The surface covered by this nanobody was built from helices of the target, a protein containing the C-terminal domain of the chromosomal replication initiator DnaA. It offered a patch of largely hydrophobic side chains, with acidic and basic residues around it.

Target sequence: MTKQQIIAKVAEVLGFSVDELLTKGRKTDVVYARYITMSILRVEGFSDNDIADVFTQWTLNNIANHCREVFDSLISYNRKFKDMYLKAAKAVEDLDDEIQNEKKSA

Starting nanobody: EVQLVESGGGLVQPGRSLTLSCAASGFSLRYAESGWYRQAPGKQRELVAAIFGVSINYADSVKGRFTISRDNAKNSIYLQMNSLRPEDTALYYCAAFDDERDIIYWGQGTQVTVSS

Co-folded model of the target and the binder:
């Protein structure tokens, strides 16, 4: 999976545009979706540098430190955030399975 | 059916190291909260280490000595236990949280004994 495929899938399943995720804004649900997207990219093996290449309005230091700290805090206590994360993670996992199956069939 | 199978337990001397493995089938660990718990004789089961996506949490008693990891390709988690002490003696369990069904899957446990 590419970074672009993951970002598009997370945006779709959480009900946002890709542009909303990649542009600074103050709506809580978009901010949550952004932290979730960064975390999923890390689980899928992308570095903080790889993430910064796409989230260009955030510094590498912010991505590497603040964004990780916020995710770790929210996932521990915020039920809405956890539900959003699990929904997005499931969708990305299903997409990965579809891509792998298509490669085997091709 | 979901199965968690632990391995790697044994008898070791204090100060030695041991690696526990837990292989899951029927349930993906990649995005699920999972981890290691232990129960010593006469004590309650306690958290040792948990992993949830990229987030990791350790019990204070094992920080700096134990390391949890996940191999997504093998659908497995591991516990590297260094500088083992007699108080680490316990039955170690793998657990995975199925948030969708609101249940916890448990392995059968693997015994770790730290003794001279």
């Amino acid at each position: 999976m590419t970074k672009q495929q993951i970002i598009a899938k997370v945006a779709e399943v959480l009900g946002f545009s890709v542009d909303e995720l990649l542009t600074k804004g103050r709506k809580t649900d978009v901010v949550y979706a952004r932290y979730i997207t960064m975390s999923i990219l890390r689980v899928e093996g992308f570095s903080d540098n790889d993430i910064a290449d796409v989230f260009t309005q955030w510094t590498l230091n912010n991505i590497a430190n603040h964004c990780r700290e916020v995710f770790d805090s929210l996932i521990s206590y915020n039920r809405k955030f956890k539900d959003m994360y699990l929904k997005a993670a499931k969708a990305v996992e299903d997409l990965d399975d579809e891509i792998q199956n298509e490669k085997k069939s091709a | 059916e979901v199965q968690l199978v632990e391995s790697g337990g044994g008898l070791v001397q204090p100060g030695r190291s041991l690696t526990l493995s837990c292989a899951a089938s029927g349930f993906s660990l990649r995005y699920a909260e999972s981890g290691w718990y232990r129960q010593a004789p006469g004590k309650q089961r306690e958290l040792v280490a948990a992993i949830f996506g990229v987030s990791i949490n350790y019990a204070d008693s094992v920080k700096g000595r134990f390391t949890i990891s996940r191999d997504n390709a093998k659908n497995s988690i591991y516990l590297q236990m260094n500088s083992l002490r007699p108080e680490d003696t316990a039955l170690y369990y793998c657990a995975a949280f199925d948030d969708e069904r609101d249940i916890i899957y448990w392995g059968q446990g693997t015994q770790v004994t730290v003794s001279s």

All structures here were modelled, and every verdict on binding is a prediction drawn from them, not a measurement. Numbering runs sequentially along each chain, not by an antibody scheme.

At the start, the binder's CDR1 laid Y31 against target I40, V43, Y85, A89 and E93, with a hydrogen bond to E44. In CDR2, F52 rested on target I75, K82, Y85 and L86, while CDR3 reached target K82 and L86 through D99. Each trial was compared with the working design, the best one so far.

The first trial computed R30K against the starting design, and the prediction was positive for binding. The binder's arginine had leaned on target V43 and formed salt bridges with E44 and D96. Lysine kept V43 and E44 but gave up D96, while binder D99 gained a salt bridge to target R79. The benefit may therefore have arisen away from the edit itself. R30K entered the working design.

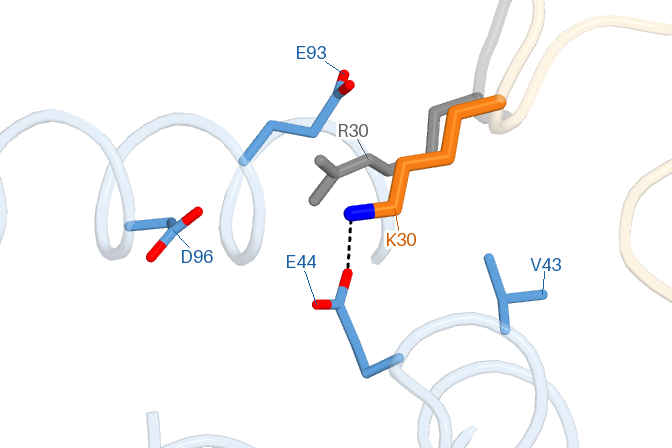
R30K beside target V43, E44, E93 and D96, with the old side chain gray, the new one orange and target residues blue. In every panel, a dashed line is a polar contact in that particular model; only those that persist from model to model count as bonds in the text.

Y31N, applied to this binder, yielded a far looser predicted binder. Tyrosine had spread its ring across the hydrophobic patch, whereas the asparagine variant could not be placed reliably. A small polar amide was probably a poor substitute on such a surface, and Y31 stayed.

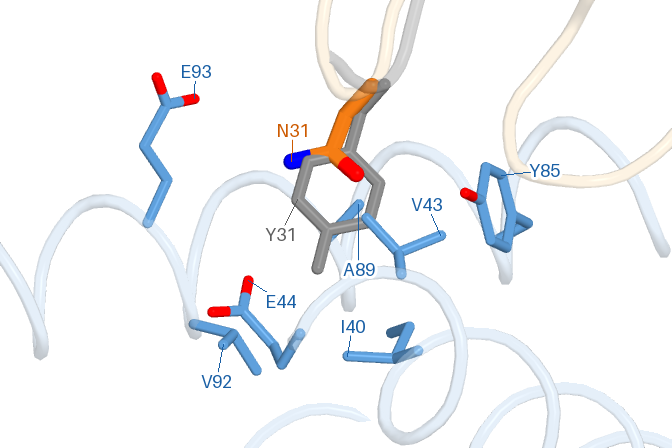
Y31N with target I40, V43, E44, Y85, A89 and E93.

The binder with S28G/K30R underperformed the working design in the prediction. Glycine lost the serine's faint touch on target E93, arginine recovered the salt bridge to target D96, and binder D99 lost its bridge to target K82. The first trial suggested that restoring arginine carried a cost, but glycine's share was unknown. Neither edit was kept.

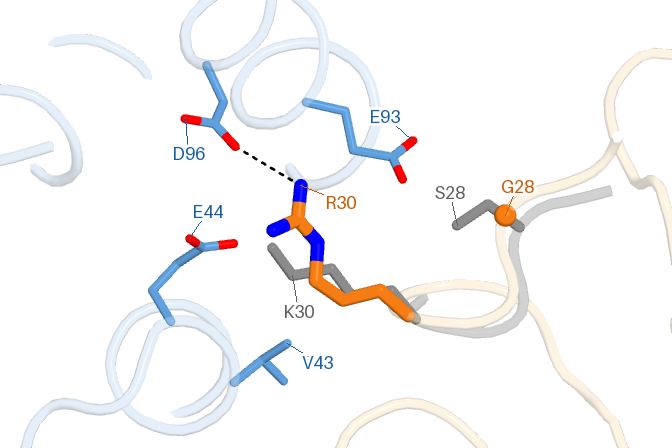
S28G/K30R near target V43, E44, E93 and D96.

For the Y31L variant, binding was expected to be far weaker than the working design's. The tyrosine's broad contact and its hydrogen bond to target E44 gave way to a model with no dependable placement. Hydrophobic character alone was apparently not enough here, and the edit was dropped.

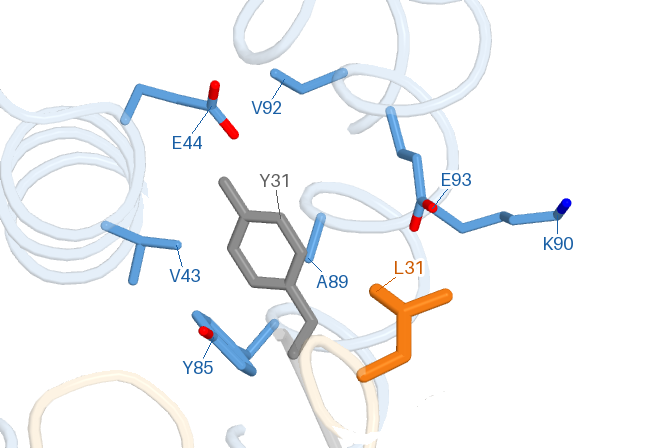
Y31L among target V43, E44, Y85, A89, K90 and E93.

The S28R form of the binder was predicted to grip the target more tightly. This CDR1 serine had only grazed target E93, but arginine formed salt bridges with target E93 and D97. A long, positive side chain seemed well suited to acids lying at or beyond a serine's reach. S28R joined R30K in the working design.

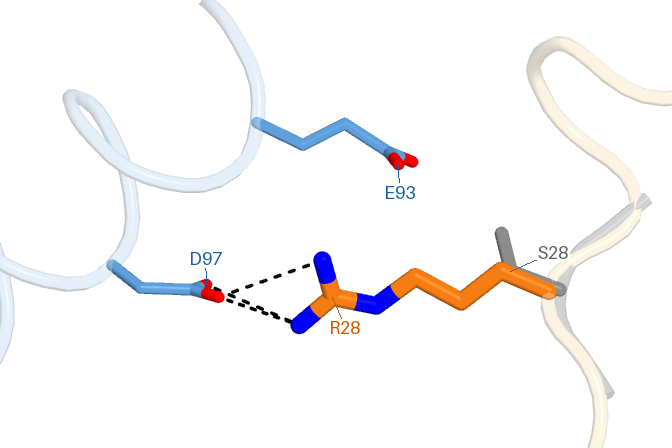
S28R with target E93 and D97.

Computed against that design, F97K/D99H came out positive for binding. In CDR3, F97 had made no lasting contact, and its replacement lysine sat near target K82, normally an unfavorable pairing of like charges. Histidine at binder position 99 still rested on target L86, shedding both the aspartate's salt bridge to K82 and its closeness to the acidic D83. Relief of that repulsion may have helped, though neither edit was tested alone. Both were carried forward.

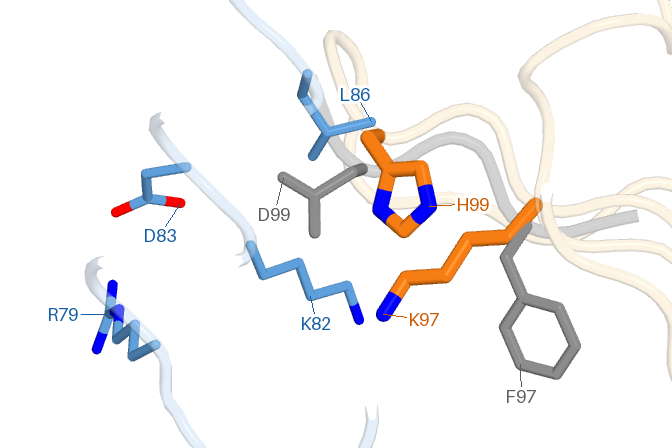
F97K/D99H near target R79, K82, D83 and L86.

Applying H99F gave a binder modelled as far looser. Phenylalanine kept the histidine's contact with target L86 and added one with K82, and binder K97 no longer sat near that lysine. These changes looked harmless and did not explain the drop. H99 remained.

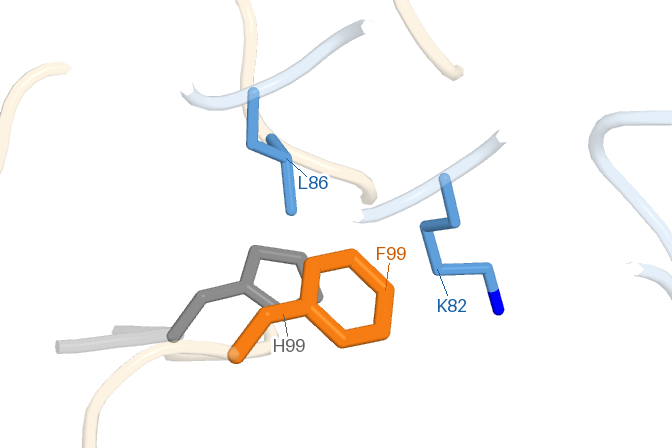
H99F with target K82 and L86.

The binder with S34T roughly matched the working design in predicted binding. Neither serine nor threonine at this CDR1 position engaged the target steadily, so the extra methyl group presumably had little to act on. The edit was not adopted.

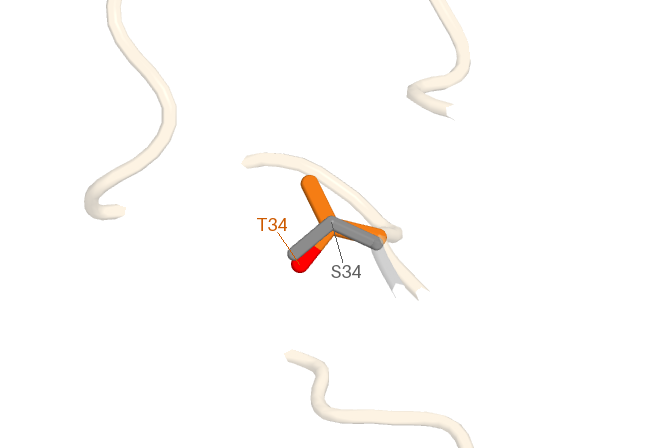
S34T, with no target residue close enough to be drawn.

For Y31L, now tried on a binder carrying S28R and F97K/D99H, expected binding was weaker than the working design's. This time leucine could be placed: it lay against target A89, K90 and E93, leaving I40, V43, Y85 and the E44 hydrogen bond behind. Binder K30 picked up contact and a salt bridge with target E93, apparently without making up the difference. Tyrosine was retained.

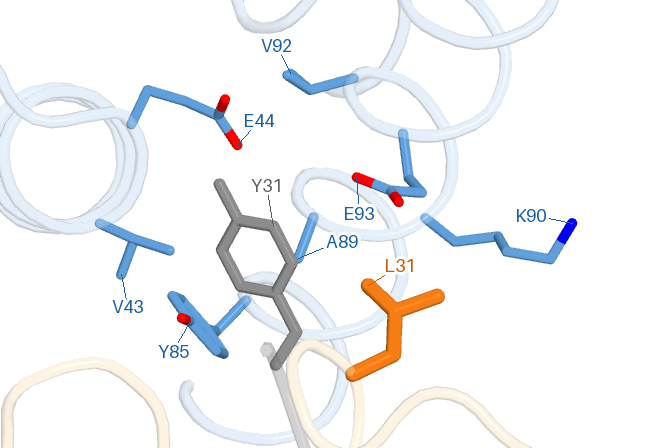
Y31L beside target V43, E44, Y85, A89, K90 and E93.

The R28N/F52M form was modelled as gripping the target less tightly. Neutral asparagine replaced the arginine's salt bridges to target E93 and D97 with a hydrogen bond to E93. Methionine touched the same target residues as phenylalanine, and binder K97 ceased to lie near target K82. Lost charge was a plausible cause, but so was the loss of a rigid ring, and the trial could not separate them. Both edits were discarded.

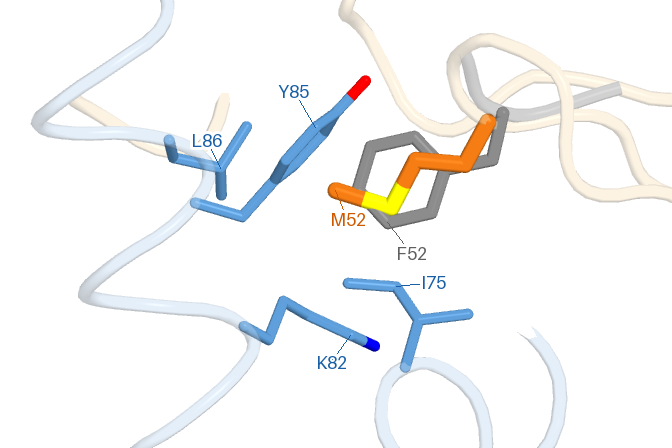
F52M among target I75, K82, Y85 and L86.

The computed comparison of Y31W/V54I with the working design was about flat for binding. Tryptophan covered the tyrosine's footprint, touching target E44 without hydrogen bonding to it. In CDR2, valine had met target R42 and V43, whereas isoleucine met S39, R42 and F71. Binder R28 also settled against target E93. The edits may each have been neutral or may have offset one another, and neither was kept.

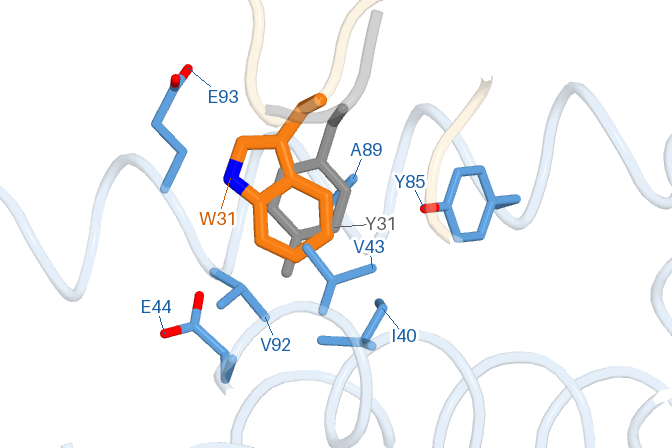
Y31W with target I40, V43, E44, Y85, A89 and E93.

Y31F, applied to the working design, yielded a looser binder in the prediction. Removing the hydroxyl removed the hydrogen bond to target E44 and the contact with Y85, although the ring stayed on I40, V43, A89 and E93. Binder R28 also lost its salt bridge to target E93. The hydroxyl thus appeared useful on a ring of this size, and Y31 stayed.

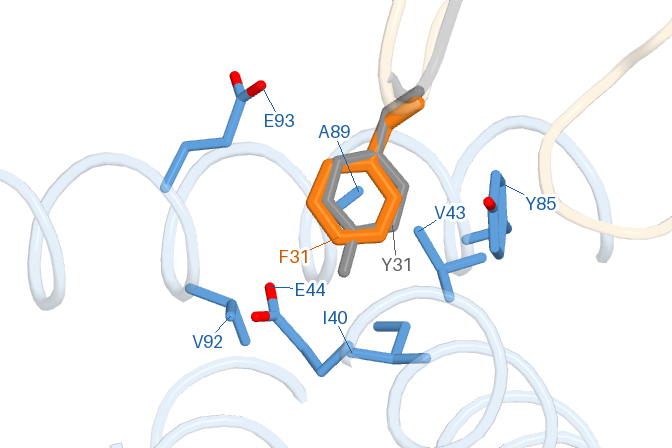
Y31F near target I40, V43, E44, Y85, A89 and E93.

The binder with F52Y was predicted to underperform the working design by a wide margin. Tyrosine held on to target I75 and Y85 but lost K82 and L86, and a salt bridge from binder E33 to target K82 disappeared. The site may have had no room or partner for a hydroxyl, forcing the ring to shift. F52 was retained.

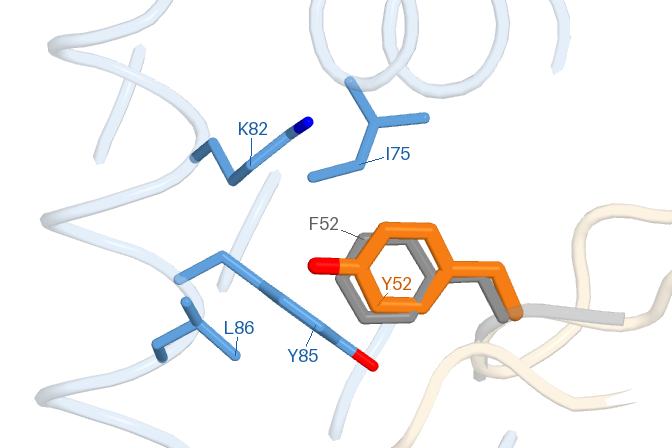
F52Y among target I75, K82, Y85 and L86.

For the K30N/G53S variant, binding was expected to be weaker. Asparagine only brushed target V43, E44 and E93, forfeiting the lysine's salt bridge to E44. In CDR2, where glycine had skimmed target V43 and Y85, serine hydrogen bonded to S39 and Y85 and pressed against F71 and Y85.

Their neighbors shifted too. Binder Y31 lost target Y85 and E93, binder V54 traded target V43 for F71, and binder R28 gained packing with target E93 and a bridge to D96. The losses seemingly outweighed the gains, though neither edit could be blamed alone. The pair was dropped.

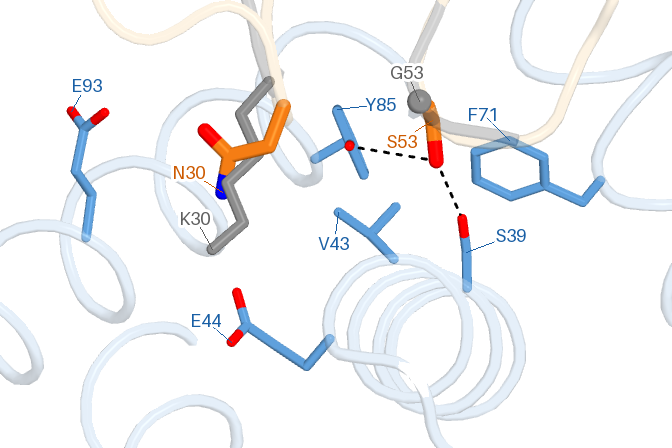
K30N/G53S with target S39, V43, E44, F71, Y85 and E93.

The Y31I form was predicted to grip the target about as tightly as the working design. Isoleucine lay on target A89, K90 and E93, giving up I40, V43, E44 and Y85. Binder R28 and K30 closed in on target E93, the lysine forming a salt bridge. Leucine had made nearly the same contacts and fared worse, so contacts did not explain the difference. With no gain, Y31 stayed.

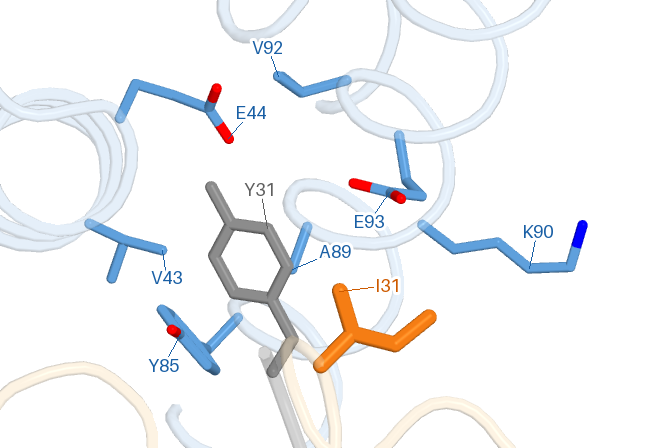
Y31I beside target V43, E44, Y85, A89, K90 and E93.

Computed against the working design, Y31A was negative for binding. In place of the tyrosine's broad footprint, alanine made only glancing contact with target L86, A89 and E93. A methyl group was probably too small to cover the patch, and the edit was set aside.

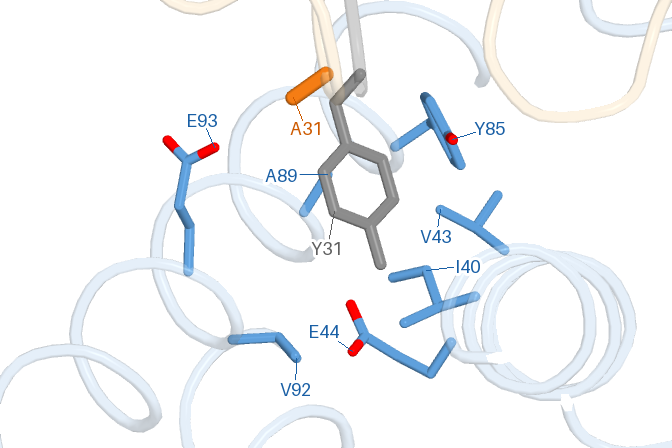
Y31A with target I40, V43, E44, Y85, A89 and E93.

E33R yielded a binder predicted to be roughly equivalent to the working design. Reversing this CDR1 charge removed the salt bridge to target K82, and arginine found no regular partner. Meanwhile binder K97 no longer lay close to target K82, and binder R28 gained packing with target E93. Either the bridge mattered little or these changes offset its loss. E33 remained.

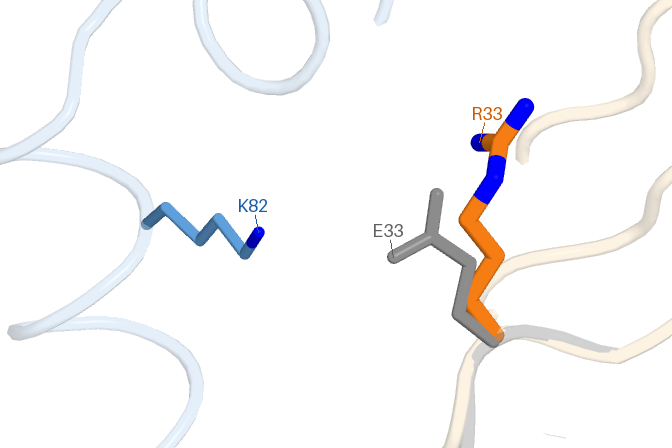
E33R near target K82.

The binder with H99T fell short of the working design in predicted binding. Threonine rested on target L86 just as histidine had, so the contacts offered no explanation. Histidine's particular shape and polarity may have suited this CDR3 site better than either threonine or phenylalanine, and it was kept.

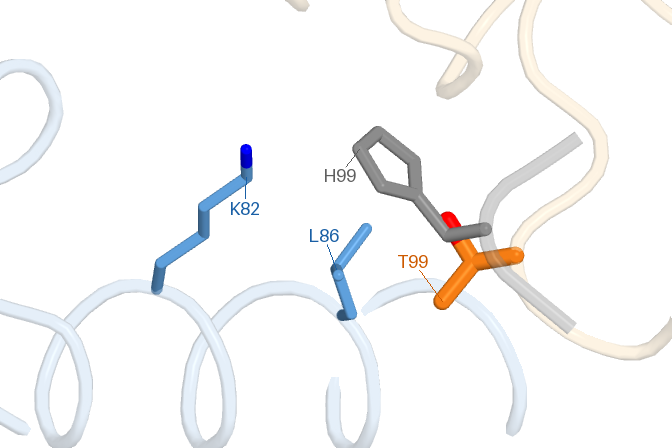
H99T with target K82 and L86.

The best design overall carried S28R/R30K/F97K/D99H. It was predicted to bind far better than the start, with moderate confidence in its modelled interface.

Final nanobody: EVQLVESGGGLVQPGRSLTLSCAASGFRLKYAESGWYRQAPGKQRELVAAIFGVSINYADSVKGRFTISRDNAKNSIYLQMNSLRPEDTALYYCAAKDHERDIIYWGQGTQVTVSS

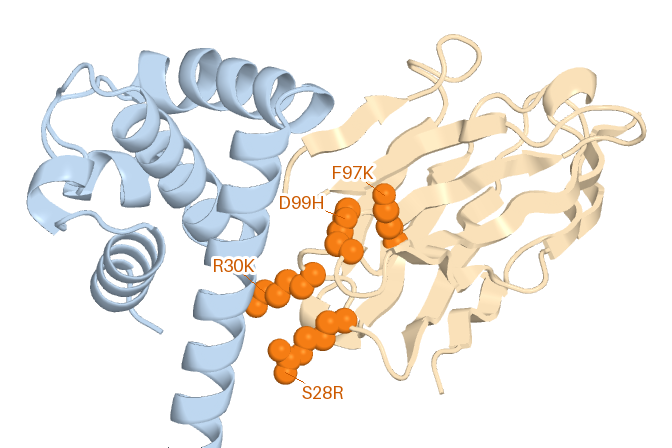
The whole final complex, with the target pale blue, the binder pale orange and side chains that differ from the start as orange spheres.

Against this target, the predictions favored hydrophobic contact flanked by positive charge toward the acidic residues. In CDR1, that meant arginine at binder position 28 to reach target E93 and D97, and lysine at binder position 30 to pair with target E44. Variants with small neutral residues there fared worse, though always alongside another edit. At binder position 31, nothing surpassed tyrosine, which spanned the hydrophobic patch and hydrogen bonded to target E44. Isoleucine kept level, as did tryptophan together with V54I, while asparagine, leucine, alanine and phenylalanine were disfavored.

In CDR2, the predictions favored phenylalanine at position 52, against target I75, K82, Y85 and L86, and strongly disfavored adding a hydroxyl. Binder V54 on target R42 and V43, and binder S55 on target F71 and D72, completed that loop's contacts without being tested singly. In CDR3, they favored histidine at position 99 over target L86, introduced together with binder K97. The substitutions to avoid for that histidine were threonine and, above all, phenylalanine.